# Shaping a nanobody against a SEC-C domain protein

A tryptophan sits on a helix of our target, right beside a histidine, offering a broad aromatic face to an approaching binder. The target is a SEC-C domain protein from Peptostreptococcus, and the binder is a nanobody. Every structure and effect we discuss comes from computer prediction, and none has been confirmed by experiment.

Target sequence: MLFQEWKNISENQASEEAEVKFWEEFLRAETYIYNDILNNKTQLVAGKVSDLAEKYNTSPEYFMGFLDGINESIEMTQDLEKIELDTQINIKIDWEKLYYNMVNVEAHWLYGLKGWEDILTEKVRKQIKKDHNRSKMVIKDDKVGRNDLCPCGSGKKYKKCCGK

Starting nanobody: QVQLVESGGGSVQAGGSLRLSCAASGVTPSWGTMGWFRQAPGKQREFVAAINLILGETYYADSVKGRFTITRDNAKNTMYLQMDSLKPEDTAVYYCNALKPESATRAENYWGQGTQVTVSS

Predicted starting complex, target first:
Amino acid sequence: MLFQEWKNISENQASEEAEVKFWEEFLRAETYIYNDILNNKTQLVAGKVSDLAEKYNTSPEYFMGFLDGINESIEMTQDLEKIELDTQINIKIDWEKLYYNMVNVEAHWLYGLKGWEDILTEKVRKQIKKDHNRSKMVIKDDKVGRNDLCPCGSGKKYKKCCGK
Amino acid sequence: QVQLVESGGGSVQAGGSLRLSCAASGVTPSWGTMGWFRQAPGKQREFVAAINLILGETYYADSVKGRFTITRDNAKNTMYLQMDSLKPEDTAVYYCNALKPESATRAENYWGQGTQVTVSS
């Protein structure tokens, strides 16, 4: 129910103008949540959905959007379709995976947050960015090496993915 | 159909300026991000600058901060990279990039053909 409401909002805006306004509002709300989490090193996000949405000064639907975005960066993936307003959630963030995923979709406004500086070392952050940039280099040239990262973004070597 | 066409590359002396343009067709604000990457001979492609098409926020690699400025002209659907105080280290092929979201965790990259920038000492 709540996840379906989030999907309907994110996928069914009435016009291009409404879509831009929606994404601006959601991206700002999402950034507030991540900035708070990173600054407080809140690795364990726990509480009732309604309480957490109120804590972060956002709607339950936008909080569900946050959960959707982080779901592949937590230790135990949640079944988003079973989450409702009164559901008690307890998620543990994998900091390195979260950073990797933010870089991989080029979410500069998230992985550029200053709170990262006290969570992951500069060496780790630079290595993740380097690995991402390398994968883009391979896509540029149609002569992809067999052991190179696949240009599809799977994280697999080319010979194990698009190079069959 | 997405097309990204760079222009404005060339040769310049160290300390000089160039302005790159990326004419984009088929790219809308809901795409999220456009940006510039560069690749020098024998090196990995590296991030230069990006602009969030929704939020309007800009981001720069440390090596170009304070010298380069990314902007977008919404009316012309064109992105610019103003490059000031150029150094020989900035010599590279510069690529325009647009990121098309496919899901919350996956996106497709689109690239222009590249434009050469050469900075002589």

We number sequentially along each chain, without an antibody numbering scheme. Our pair is the target's Trp109 and His108, and the nanobody's CDR2 starts out against them. Each round of substitutions is made on the best binder so far, which we call the working design, and is compared with it.

Design 1. We begin with P29T/N52T. In CDR1, Pro29 touches the target's Val20, and in CDR2, Asn52 rests on the target's Trp109. The predicted outcome is a loss of binding. The model cannot place this variant reliably, so we have no new contacts to read and cannot blame either threonine individually.

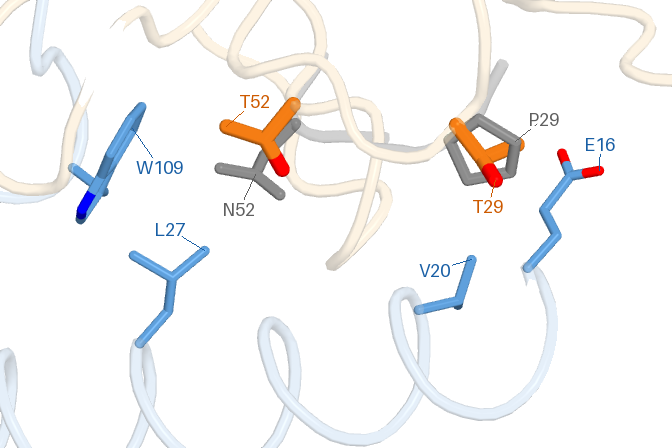
P29T/N52T near the target's Glu16, Val20, Leu27 and Trp109, with old side chains in gray, new ones in orange and target residues in blue. Dashes in these pictures mark polar contacts in a single prediction; the text goes by what most predictions agree on, which may be fewer bonds.

Design 2. L55H replaces a CDR2 leucine lying against the target's Arg28 and Trp109. By prediction, this variant may well bind less tightly than the working design. Its placement is again uncertain, but a polar ring is plausibly a poor stand-in for leucine's greasy surface.

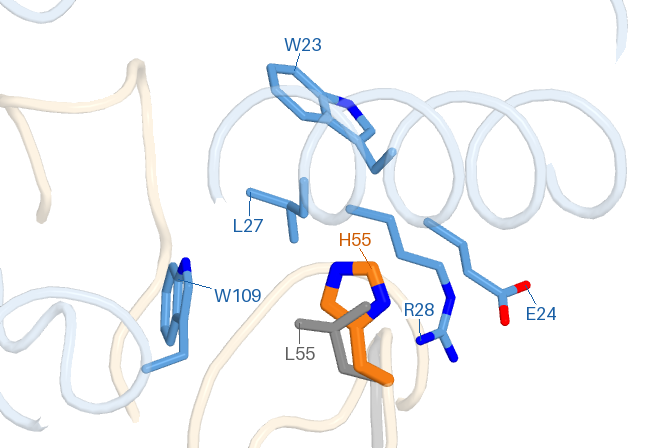
L55H, laid onto the earlier pose, near the target's Leu27, Arg28 and Trp109.

Design 3. P101Y changes a CDR3 proline that has no consistent contact with the target. The modelled grip is far tighter than before. Tyr101 settles against the target's Trp23, Leu27, Val105 and Trp109 and hydrogen-bonds to Glu30. Tyrosine probably suits this pocket because its ring covers hydrophobic surface while its hydroxyl finds a polar partner. Some contacts with the target's Val20 and Arg28 disappear, while the binder's Ala104 reaches the target's Tyr34. This becomes the working design.

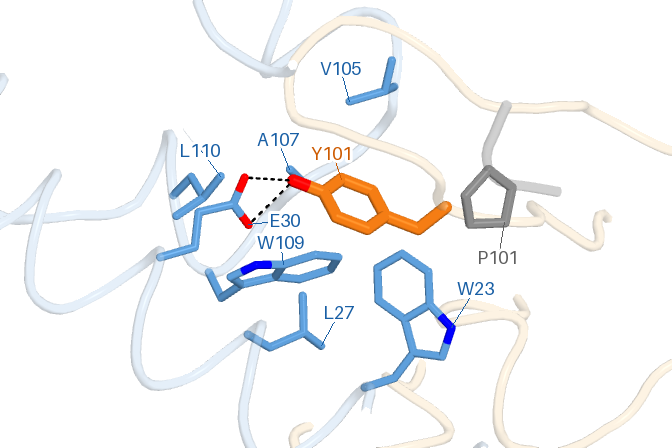
P101Y, with the old binder laid onto the new pose, among the target's Trp23, Leu27, Glu30, Val105 and Trp109.

Design 4. Next is Y59W/Y110E. Tyr59 in CDR2 leans on the target's His108, and Tyr110 in CDR3 only grazes the target's Lys140. The computed result is a loss of binding. Trp59 touches both His108 and Trp109, but Glu110 finds no lasting partner, and the binder's Ala104 leaves Tyr34. Either substitution could be responsible.

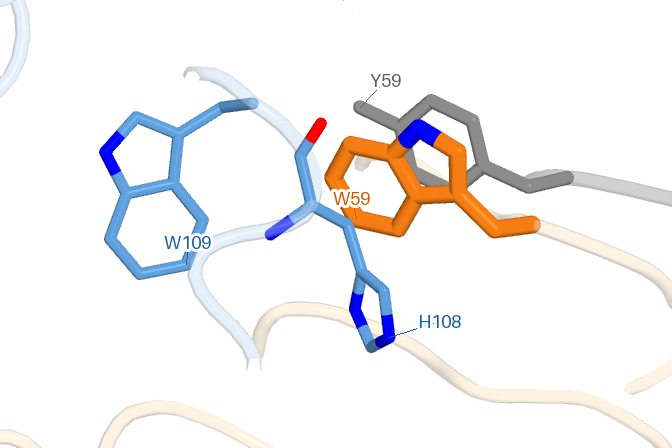
Y59W beside the target's His108 and Trp109.

Design 5. Y59Q changes only that tyrosine on the target's His108. Taken alone, it is expected to bind less tightly than the working design. Gln59 keeps the contact and adds a hydrogen bond to His108, but the nanobody shifts, and its framework loses contacts with the target's Arg134 and Lys136. A hydrogen bond apparently does not make up for the tyrosine ring.

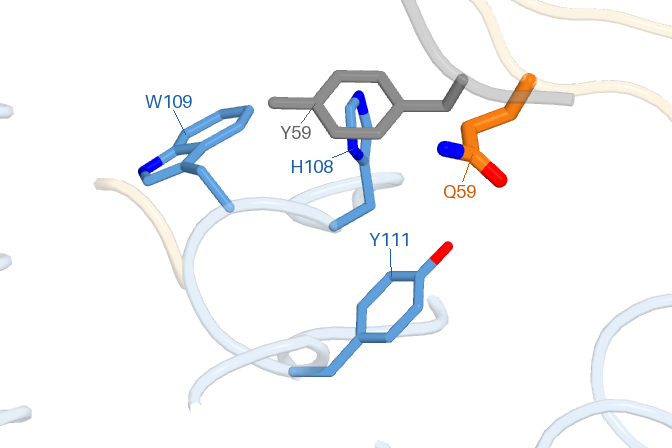
Y59Q near the target's His108, Trp109 and Tyr111.

Design 6. In T28R/T105A, the CDR1 residue Thr28 touches the target's Glu16. In CDR3, Thr105 hydrogen-bonds to the backbone of the target's Gly69 and contacts Glu72 and Asn101. The predicted grip is tighter than before. Arg28 stays on Glu16 and forms a salt bridge with Glu19, while Ala105 retains only Glu72. A positive charge beside an acidic helix is an appealing explanation, though we cannot separate the substitutions. We carry both forward.

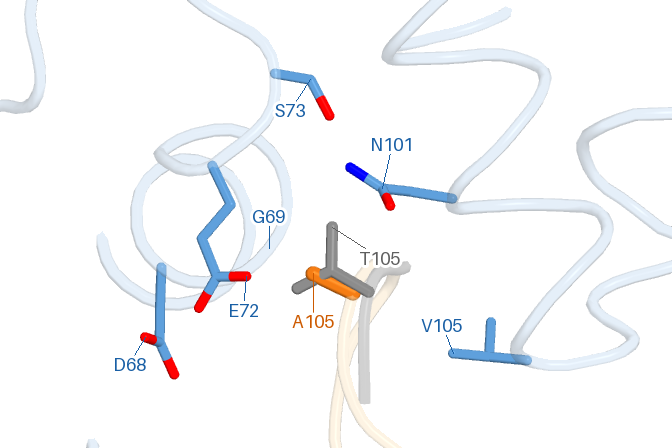
T105A near the target's Gly69, Glu72 and Asn101.

Design 7. Y59T puts a short, branched side chain where tyrosine meets the target's His108. The modelled outcome is a loss of binding. Thr59 has no steady partner, and the binder's Phe47 and Ala50 also come away from His108. We can infer that the tyrosine helps hold this whole patch together.

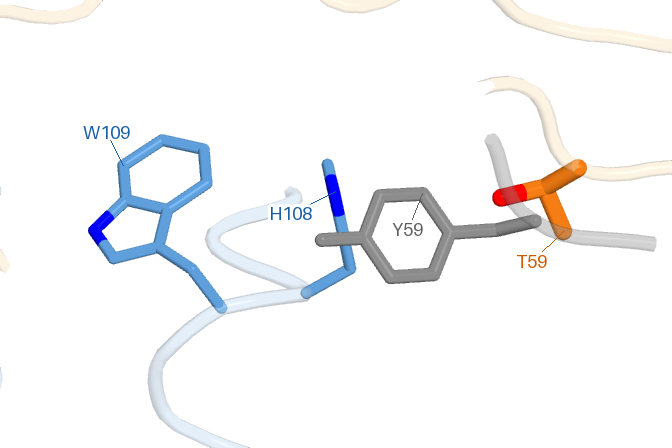
Y59T near the target's His108 and Trp109.

Design 8. P29G/Y59K removes a proline that now touches the target's Glu16 and Val20, along with the tyrosine on His108. This variant is predicted to bind far less tightly than the working design. The nanobody moves: Gly29 only brushes the target's Glu19, Lys59 makes no stable contact, and the binder's Ser30 loses its hydrogen bond to Glu19. A floppier CDR1 and the missing aromatic ring may both contribute.

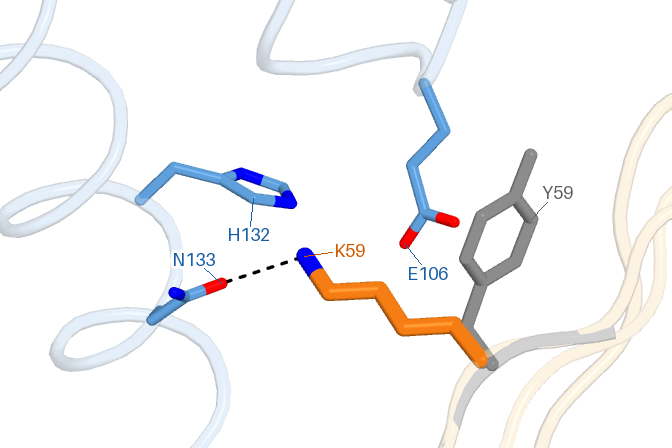
Y59K, with the old binder laid onto the new pose, shown with the target's Glu106, His132 and Asn133.

Design 9. With N52W/L99R, we change the asparagine on the target's Trp109 and a CDR3 leucine on the target's Val105 and Glu106. The computed grip is looser than before. Both new residues keep those partners, with Trp52 adding Leu27 and Arg99 hydrogen-bonding to the backbone of Asn104. However, the pose shifts, and the binder's Ile54 and Leu55 lose Leu27. The added bulk may displace useful neighbors.

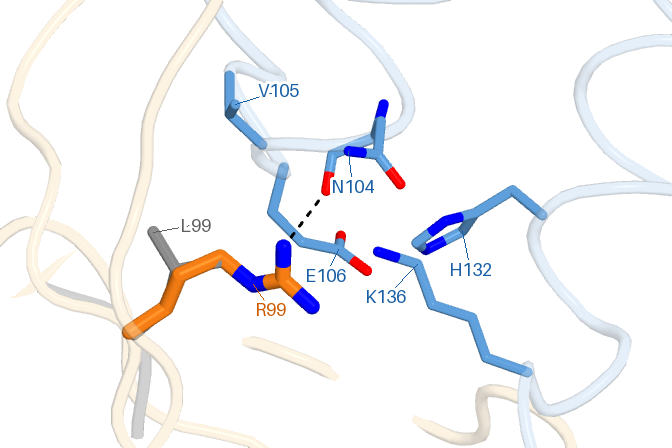
L99R near the target's Asn104, Val105 and Glu106.

Design 10. N52D/Y59F makes modest changes to the residues touching the target's Trp109 and His108, respectively. The predicted result is a loss of binding. Asp52 and Phe59 keep the same partners, so the contacts do not explain it. The cost might lie in a charge against tryptophan or in the missing hydroxyl.

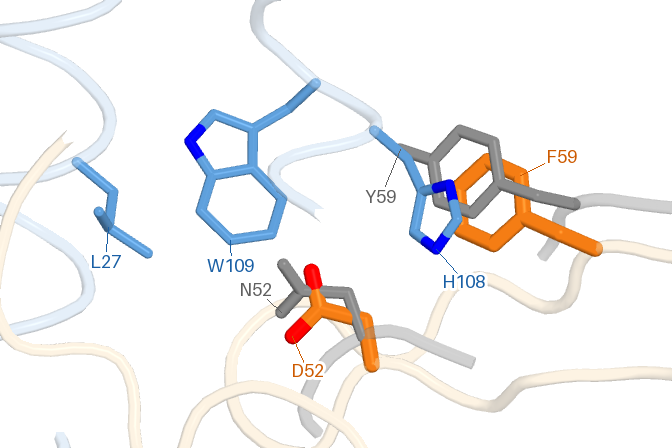
N52D/Y59F near the target's Leu27, His108 and Trp109.

Design 11. Now consider S30N/L55M. Ser30 in CDR1 hydrogen-bonds to the target's Glu19 and touches Val20 and Trp23, while Leu55 lies against Leu27, Arg28 and Trp109. In the model, this variant may well bind less tightly than the working design. Met55 keeps leucine's partners, and Asn30 keeps the hydrogen bond but loses Val20. That small difference leaves the cause unclear.

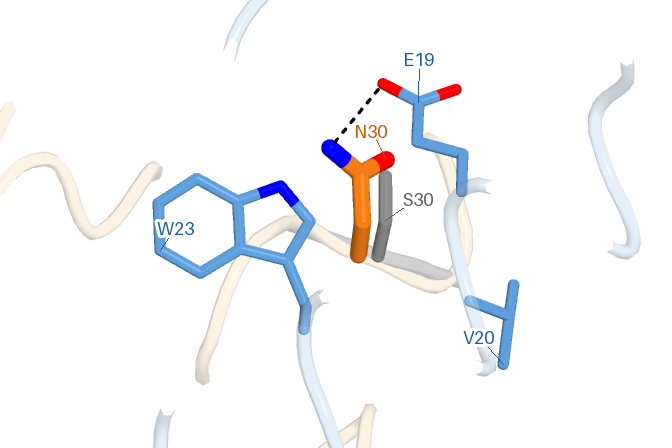
S30N beside the target's Glu19, Val20 and Trp23.

Design 12. In T33I/A107R, Thr33 of CDR1 skims the target's Glu106, His108 and Trp109, and Ala107 of CDR3 touches the target's Val105. The expected grip is looser than before. Ile33 presses on Glu106 and Trp109, and Arg107 adds a hydrogen bond to the backbone of Asn104. Yet the binder's Phe47 and Ala50 lose His108, which may outweigh those additions.

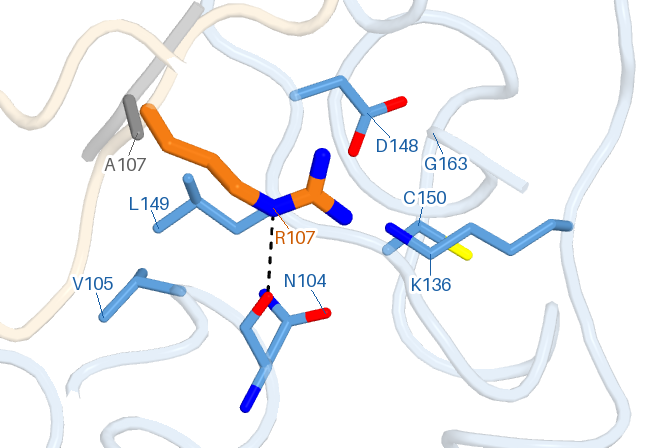
A107R near the target's Asn104, Val105 and Lys136.

Design 13. A105H enlarges the alanine resting on the target's Glu72. The computed outcome is a loss of binding. His105 keeps Glu72 and recovers the Gly69 backbone hydrogen bond and Asn101 contact that threonine had. The contacts offer no explanation, though a small side chain may simply fit more comfortably here.

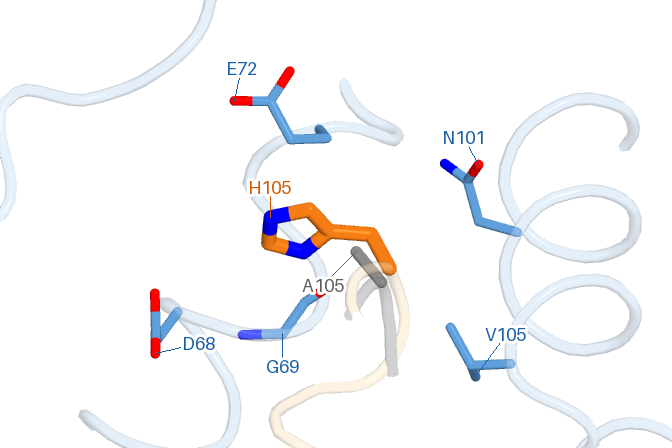
A105H near the target's Gly69, Glu72 and Asn101.

Design 14. L99I/S103T alters CDR3, where Leu99 contacts the target's Val105 and Glu106, and Ser103 only grazes Gly69 and Val105. This variant is predicted to bind more tightly than the working design. Ile99 keeps only Glu106, Thr103 settles against Asp68 and Gly69, and the binder's Ala105 reaches the target's Asn101, although its Asn109 loses a hydrogen bond to Lys136. The beta-branched side chains may steady the loop, but neither is tested alone. Both join the working design.

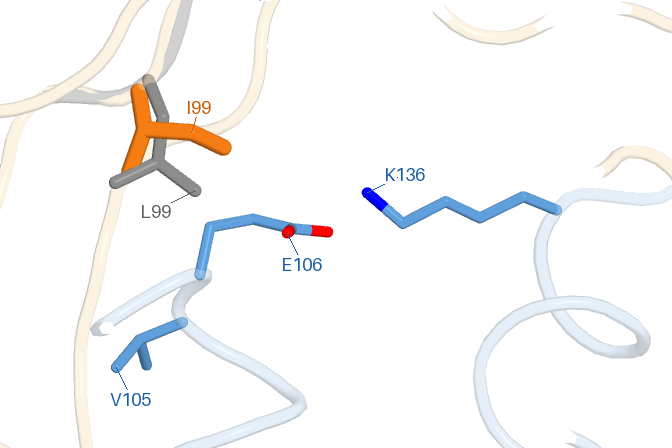
L99I near the target's Val105, Glu106 and Lys136.

Design 15. I99H/Y101H replaces the isoleucine on the target's Glu106 and the tyrosine in the hydrophobic pocket. The modelled grip is far looser than before. His99 still touches Glu106, but His101 keeps only Val105, giving up Trp23, Leu27, Trp109 and the hydrogen bond to Glu30. The emptied pocket is the likelier cause, although position 99 may contribute.

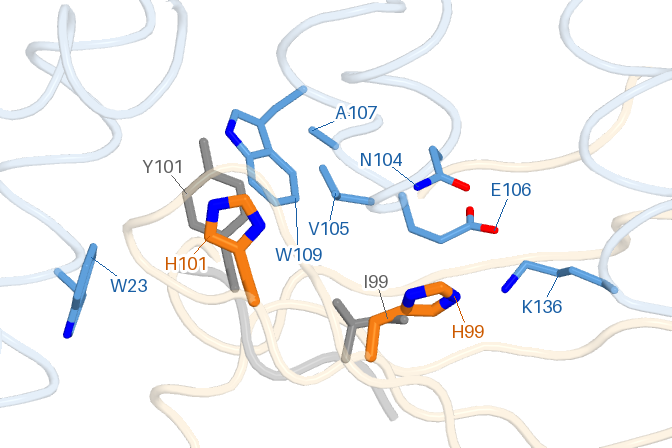
I99H/Y101H near the target's Trp23, Val105, Glu106 and Trp109.

Design 16. A104Y changes a CDR3 alanine tucked against the target's Tyr34 and Gly69. The predicted outcome is a large loss of binding. Tyr104 hydrogen-bonds to the target's Glu30 and touches Gly69, Val105, Ala107 and Leu110. Meanwhile, the binder's Tyr101 gains backbone hydrogen bonds but leaves Trp23, and CDR1 loses contacts with Glu16 and Val20. The new ring probably crowds Tyr101 out of its preferred position.

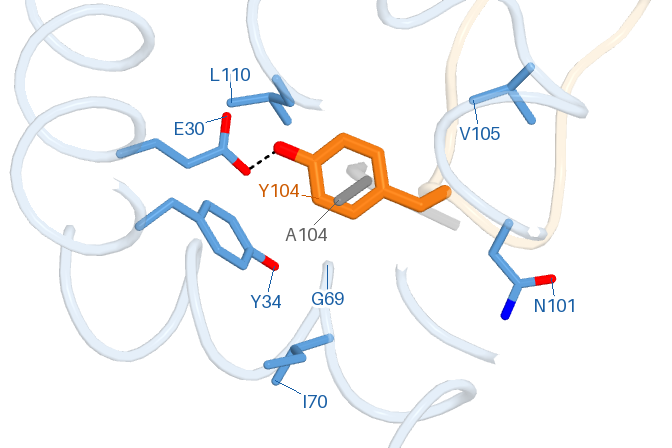
A104Y among the target's Glu30, Tyr34, Gly69, Val105 and Leu110.

Our best binder is therefore design 14, which carries T28R/L99I/P101Y/S103T/T105A. Its interface is modelled with confidence, and it is predicted to bind far better than the starting nanobody.

Final nanobody: QVQLVESGGGSVQAGGSLRLSCAASGVRPSWGTMGWFRQAPGKQREFVAAINLILGETYYADSVKGRFTITRDNAKNTMYLQMDSLKPEDTAVYYCNAIKYETAARAENYWGQGTQVTVSS

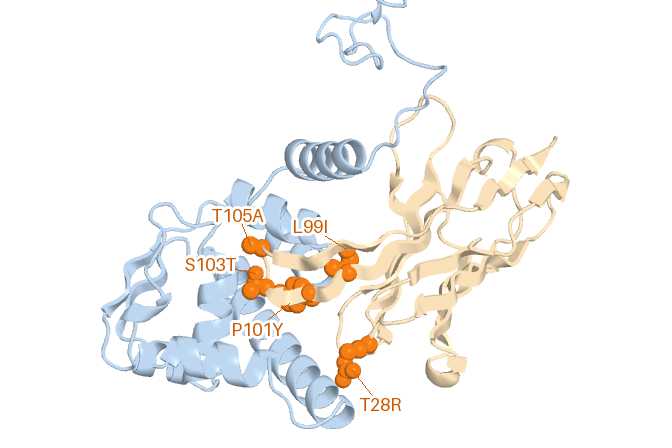
The final complex, with the target in pale blue, the binder in pale orange and the side chains that differ from the start as orange spheres.

So what does this target want? Above all, the predictions favor tyrosine at binder position 101, filling the pocket formed by the target's Trp23, Leu27, Val105 and Trp109 and reaching Glu30. They also favor Tyr59 on the target's His108, supported by the binder's Phe47 and Ala50, with hydrophobic Ile54 and Leu55 against the target's Leu27.

Around that core, the preferred design meets acidic patches with positive charge: the binder's Arg28 pairs with Glu19, and its Arg106 with Asp68 and Glu72. It keeps Pro29, Ser30 and Asn52 and uses compact, branched Ile99 and Thr103, though the evidence for these choices comes from paired substitutions. Binder positions 104 and 105 do best as alanine among the residues tried.

The predictions argue against rings at those alanine positions, a polar ring at 55, and giving up either Tyr59 or Tyr101. Be wary, too, of a larger side chain that gains its own contacts while its neighbors lose theirs.